Client: An arginine stands out on one strand of my target, a mannose-6-phosphate isomerase-like protein of the cupin superfamily. How does my nanobody meet it?
Target: MGERFQVKRIQVKPRAKLSVQLHRHRAEHWVVVQGVAEVLNGDKTMTLLENESTYIPIGAKHALSNPSDTELLEIIEVQTGSYLGEDDIVRFEDDYGRV
Starting nanobody: QVQLVESGGGPVEAGGSLRLSCAASGRTSSRIIMAWFRQAPGKEREFLSVLVGGSTPISIADSVKGRFTMSRDPAKITVYLQMNGLKPEDTAVYYCAALQLPDEEETELSFKFDDWGQGTQVTVSS

Folding the sequences together gives this model.
Amino acid sequence: MGERFQVKRIQVKPRAKLSVQLHRHRAEHWVVVQGVAEVLNGDKTMTLLENESTYIPIGAKHALSNPSDTELLEIIEVQTGSYLGEDDIVRFEDDYGRV
Amino acid sequence: QVQLVESGGGPVEAGGSLRLSCAASGRTSSRIIMAWFRQAPGKEREFLSVLVGGSTPISIADSVKGRFTMSRDPAKITVYLQMNGLKPEDTAVYYCAALQLPDEEETELSFKFDDWGQGTQVTVSS
Repeated sequence: MGERFQVKRIQVKPRAKLSVQLHRHRAEHWVVVQGVAEVLNGDKTMTLLENESTYIPIGAKHALSNPSDTELLEIIEVQTGSYLGEDDIVRFEDDYGRV
Repeated sequence: QVQLVESGGGPVEAGGSLRLSCAASGRTSSRIIMAWFRQAPGKEREFLSVLVGGSTPISIADSVKGRFTMSRDPAKITVYLQMNGLKPEDTAVYYCAALQLPDEEETELSFKFDDWGQGTQVTVSS
């Protein structure tokens, strides 16, 4: 099989968030399978409910957070592209440290 | 293990339509992810679309956006690929694939599609 895709399950604990990031060689599709997601996708912010999804193009900044105080967020991420290595990531740590 | 059987392929005129089916049997669960792929002669396998949980199916390949629509039978573990506006470039073997999500509590897990059908040939004449 040409490995131009990967499927990941990502679980985000109540009130937790993942850093703002982008990928140079892959796009991602996110599907919420449990809970509610707050999503940054490029310059748009959105809320995704269960069974809703968003497409994250190559090079787009994106972030994922769980706004619930109590419920787990679970997404399925489908990655596609020419390179799917875990080192294909640029992180923007300072955006998460602001009060 | 899941057994997958594709059907509905065959010859079709350019501009025509076909509906492919994929029936899953064996050890299945409600946490199954199903997808459509195709492979043209001499080309790498192309990921077309995927259905995750109860979501609207996701169209993956730009080359078929707006023309191919994945769906499922809510009463069975069967998925379909409705193919409209067919072109000679759509000639390929079309594969159904499946992945069952484990009930593990791991924060982040990566998966490959484990089960594949034998494929169904679609041939679009010009």

Consultant: That is R9, numbering sequentially along each chain rather than by an antibody scheme. The binder's CDR3 pairs backbone to backbone with target V7, R9 and Q11, while its framework and CDR2 cover a largely hydrophobic face including F5, V31, I76 and V78. All structures and binding effects here are computed predictions, with nothing measured in a laboratory.

Client: What does R31→N + G54→P do to the binder?

Consultant: It gives a predicted loss. In the reference, our best design so far, R31 in CDR1 forms a salt bridge with target E74, and the G54 backbone in CDR2 hydrogen-bonds to target N51. Asparagine lacks the charge and proline restricts the backbone, but the complex is too uncertain to show which matters.

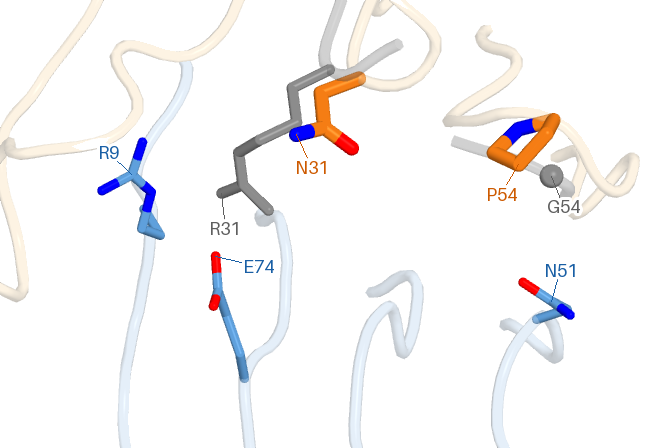
R31→N + G54→P near target R9, N51 and E74, with old side chains gray, new ones orange and target residues blue. In every panel, a dashed line is a polar contact in that particular model; the description keeps to bonds found in a majority of the models.

Client: And S55→K in CDR2?

Consultant: This design is less likely to bind, by the model. The small serine rests against target N51. A long, charged lysine may fit poorly there, though no reliable arrangement emerges to confirm that.

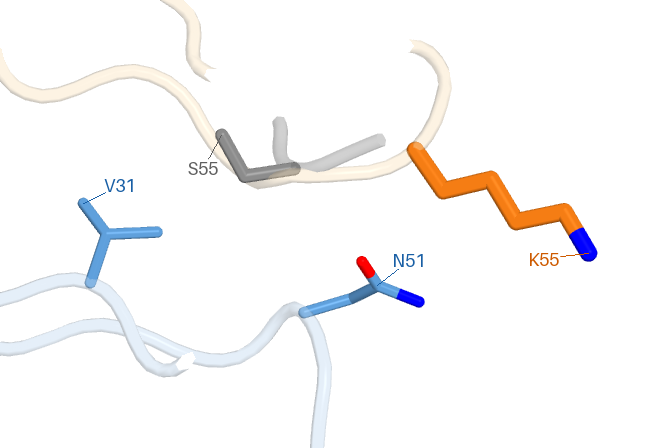
S55→K with target V31 and N51.

Client: What about L99→V + D103→N + S110→T in CDR3?

Consultant: The modelled interaction gets stronger, making this the reference. V99 gives up leucine's contact with target V7, N103 grazes target R9, and T110 keeps serine's contact with target Q6. Binder L101 and E106 also pick up R9. Threonine suits strands, and losing an acid alters the loop's charge, but no single mutation can take the credit.

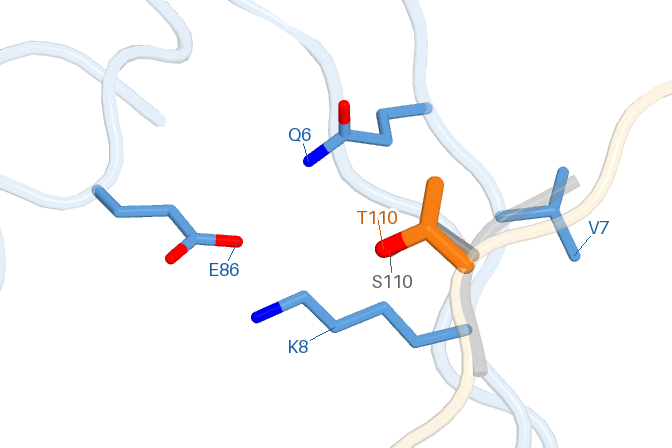
S110→T with target Q6, V7, K8 and E86.

Client: Next, E105→H + L109→R?

Consultant: That is a large predicted loss. Position 105 only brushes target Q11 either way. R109 keeps the backbone pairing with target R9 but loses leucine's side-chain contact, and binder L101 and E106 also let go of R9. Repulsion between the arginines is a plausible cause, though histidine may contribute.

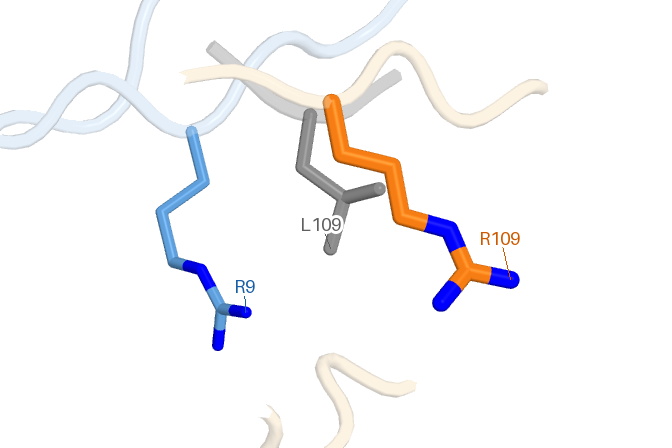
L109→R beside target R9.

Client: How does R31→K + E108→D fare?

Consultant: It is predicted to destabilize the complex. Lysine keeps the charge but loses the bridge to target E74, suggesting that arginine's reach and broad tip matter. The shorter D108 still bridges to target K8 and adds backbone pairing with R9, but loses target I10. Binder T107 also unpairs from Q11.

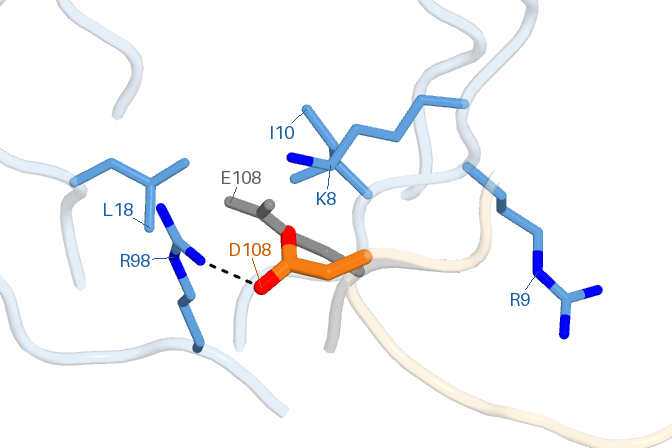
E108→D with target K8, R9 and I10.

Client: What happens with F111→L?

Consultant: A predicted gain, and it becomes the reference. Leucine keeps this CDR3 position's backbone pairing with target V7 and its side-chain contacts with V7 and R9, while giving up K8 and I76. Binder E106 shifts its hydrogen bond from R9 to Q11. A smaller hydrophobic group may settle more easily between the paired strands, although the contacts alone do not explain the gain.

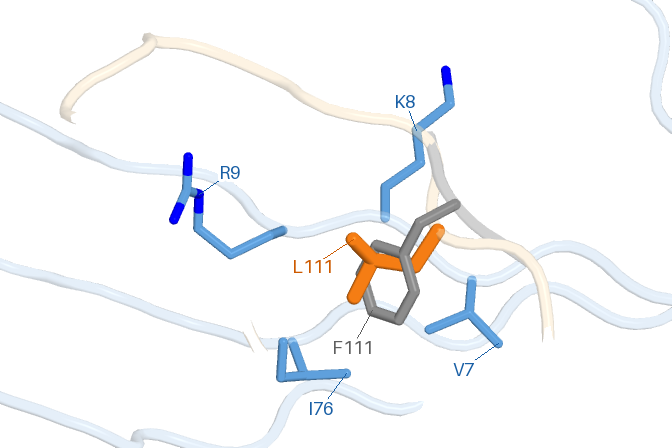
F111→L with target V7, K8, R9 and I76.

Client: And V52→T in CDR2?

Consultant: The modelled interaction gets weaker. Valine lies against target V31 and I76; threonine keeps V31 but trades I76 for V33, and the binder's G54 bond to N51 disappears. The two side chains are similarly shaped, so the likely cost is placing a hydroxyl on a greasy patch.

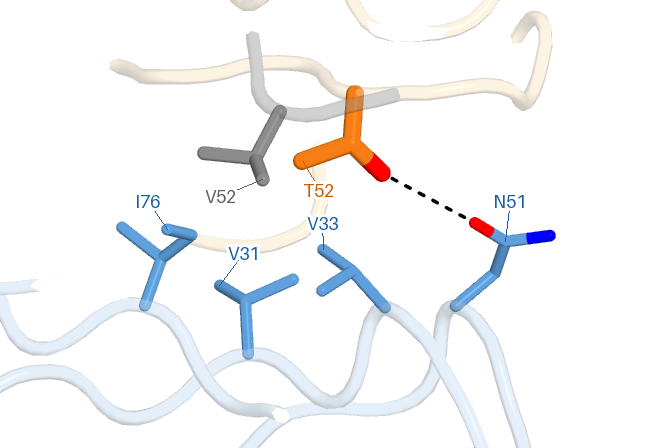
V52→T with target V31, V33, N51 and I76.

Client: What of S59→T, also in CDR2?

Consultant: It is predicted to be tolerated, with no clear change, so the reference stays. Both residues merely skim target H29, leaving the added methyl little to do.

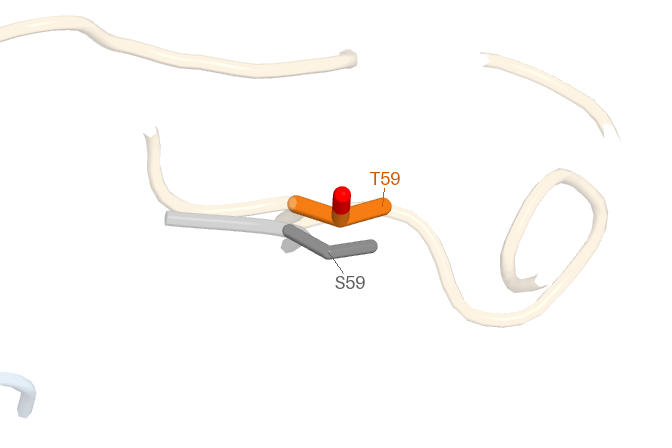
S59→T, with no target residue close enough to draw.

Client: Then I58→P + T110→E?

Consultant: This design is far less likely to bind, by the model. Proline abandons isoleucine's contact with target H29 and only grazes target S53. E110 still meets target Q6, but binder F47 and F113 both come off target F5. Either a distorted CDR2 or a less favorable CDR3 strand could be responsible.

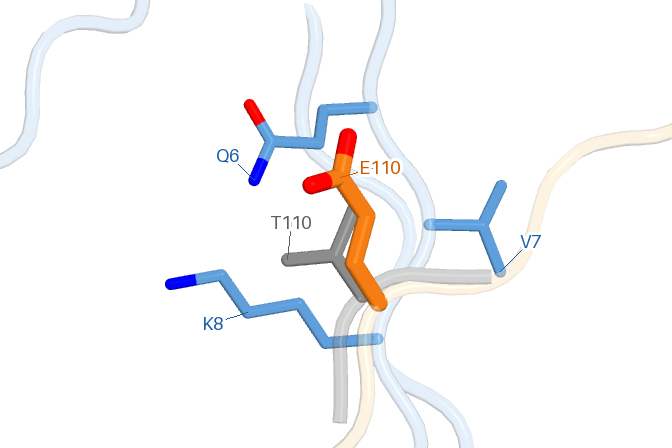
T110→E with target Q6, V7 and K8.

Client: What does E105→T do?

Consultant: The predicted interaction is essentially unchanged, and the mutation is not kept. Glutamate lightly touches target R9 and Q11, threonine only Q11, so this acid seems dispensable.

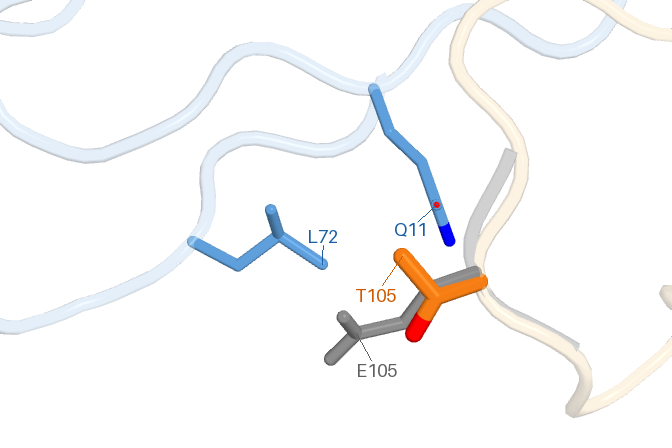
E105→T with target Q11 and L72.

Client: And E105→V + L111→T?

Consultant: The pair is predicted to be very damaging. V105 sits more closely against target Q11. T111 retains the backbone pairing with target V7 but loses leucine's side-chain contacts with V7 and R9, and binder L109 and T110 lose contacts too. Since 105 accepts a similarly shaped threonine, I suspect the short, polar residue at 111.

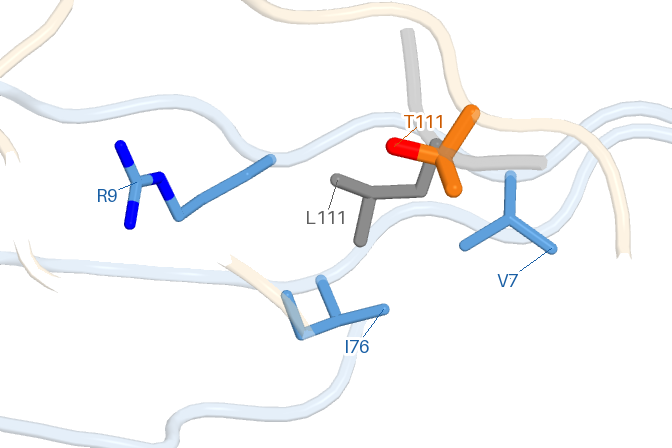
L111→T with target V7, R9 and I76.

Client: How about G54→H?

Consultant: The model finds it about as likely to bind, so the reference stands. Histidine stays just within reach of target N51 but lacks glycine's backbone hydrogen bond, which suggests that bond is not essential.

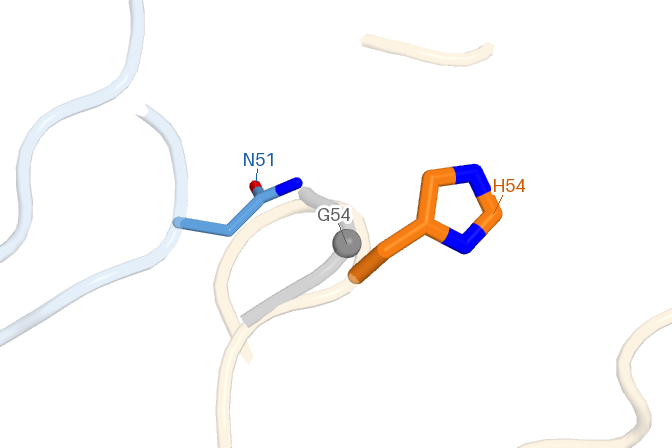
G54→H beside target N51.

Client: And Q100→V in CDR3?

Consultant: It is predicted to be neutral and is not carried forward. Neither side chain makes lasting contact with the target, which fits that indifference.

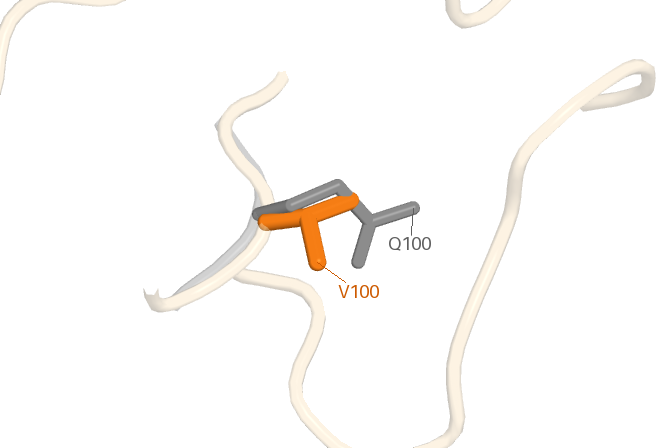
Q100→V, with no target residue near enough to show.

Client: What comes of R31→E + S55→G + L101→E?

Consultant: The modelled interaction gets much weaker. E31 loses the bridge to target E74, and G55 keeps only a faint contact with target N51. In CDR3, E101 gives up leucine's contacts with target R9 and I76 and brings its negative charge close to E74. Acids probably suit this corner poorly, though the effects cannot be separated.

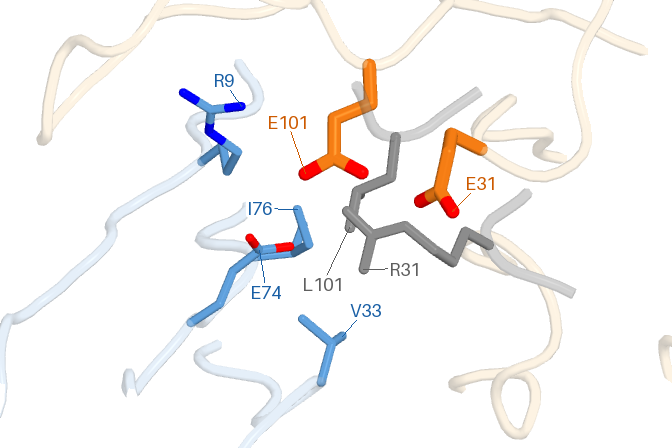
L101→E and R31→E with target R9, V33, E74 and I76.

Client: What about V50→P + L101→F?

Consultant: They are predicted to destabilize the complex greatly. P50 in CDR2 touches target V31, whereas valine skimmed V78, and F101 adds target V33 and E74 to leucine's contacts. However, binder F47 leaves target F5 and V52 leaves I76. Proline may distort its strand, or the bulky ring may displace its neighbors.

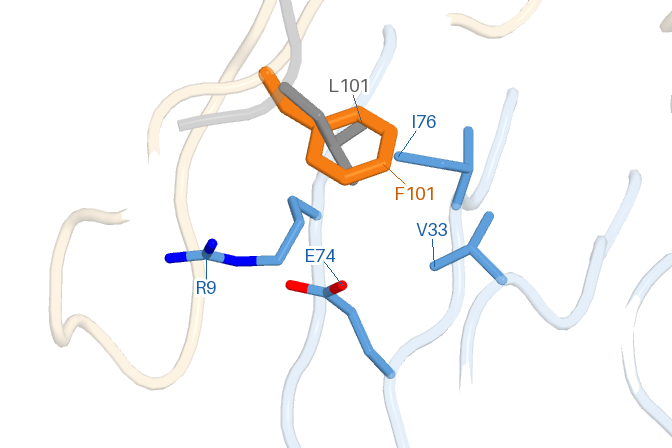
L101→F with target R9, V33, E74 and I76.

Client: And G53→L + L109→E?

Consultant: This is predicted to be advantageous and becomes the reference. L53 in CDR2 reaches target V33, where glycine had no stable contact. E109 preserves the backbone pairing and side-chain contact with target R9 and adds a salt bridge to it. Both changes make chemical sense, especially given the loss in the design carrying R109, but neither is seen alone.

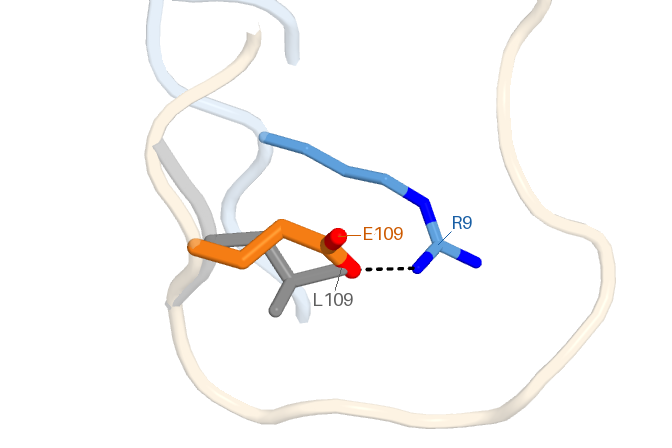
L109→E beside target R9.

Client: What does R31→Y do?

Consultant: It brings a large predicted loss. Tyrosine cannot replace the salt bridge to target E74, and the model no longer settles on a dependable complex. As the sole mutation, it suggests that R31 is valuable despite lying near the like-charged target R9.

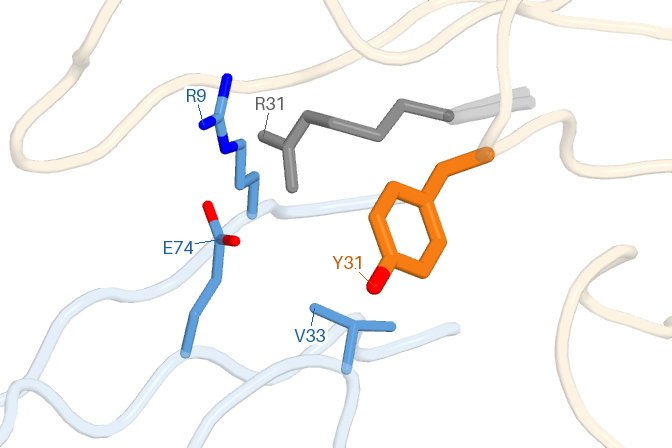
R31→Y with target R9, V33 and E74.

Client: Which design comes out best overall?

Consultant: The one carrying G53→L + L99→V + D103→N + L109→E + S110→T + F111→L. It is far more likely to bind than the starting nanobody, by the model, and its interface is predicted with confidence.
Final nanobody: QVQLVESGGGPVEAGGSLRLSCAASGRTSSRIIMAWFRQAPGKEREFLSVLVLGSTPISIADSVKGRFTMSRDPAKITVYLQMNGLKPEDTAVYYCAAVQLPNEEETEETLKFDDWGQGTQVTVSS

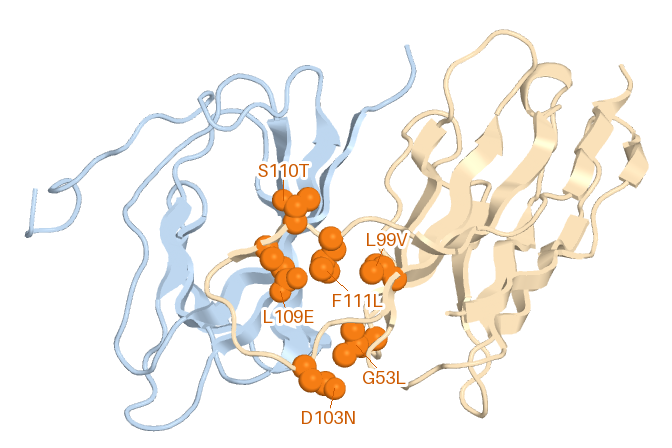
The final complex, with the target pale blue, the binder pale orange and side chains that differ from the start as orange spheres.

Client: So what does this target want from a binder?

Consultant: The predictions favor a CDR3 strand paired with target V7, R9 and Q11, with glutamates at binder 108 and 109 to meet K8 and R9, and leucine rather than phenylalanine at 111. They favor arginine at 31 for target E74. The hydrophobic face is best served by binder F37, F47 and F113 around F5, by I33, V52 and L101 on I76, and probably by L53 on V33. Binder 59, 100 and 105 look permissive, and 54 accepts histidine.

They argue against replacing R31, or placing threonine at 52 or lysine at 55. With less certainty, since these mutations come in combinations, they also disfavor prolines in CDR2, a positive charge at 109, a small polar residue at 111, and an acid or bulky ring at 101.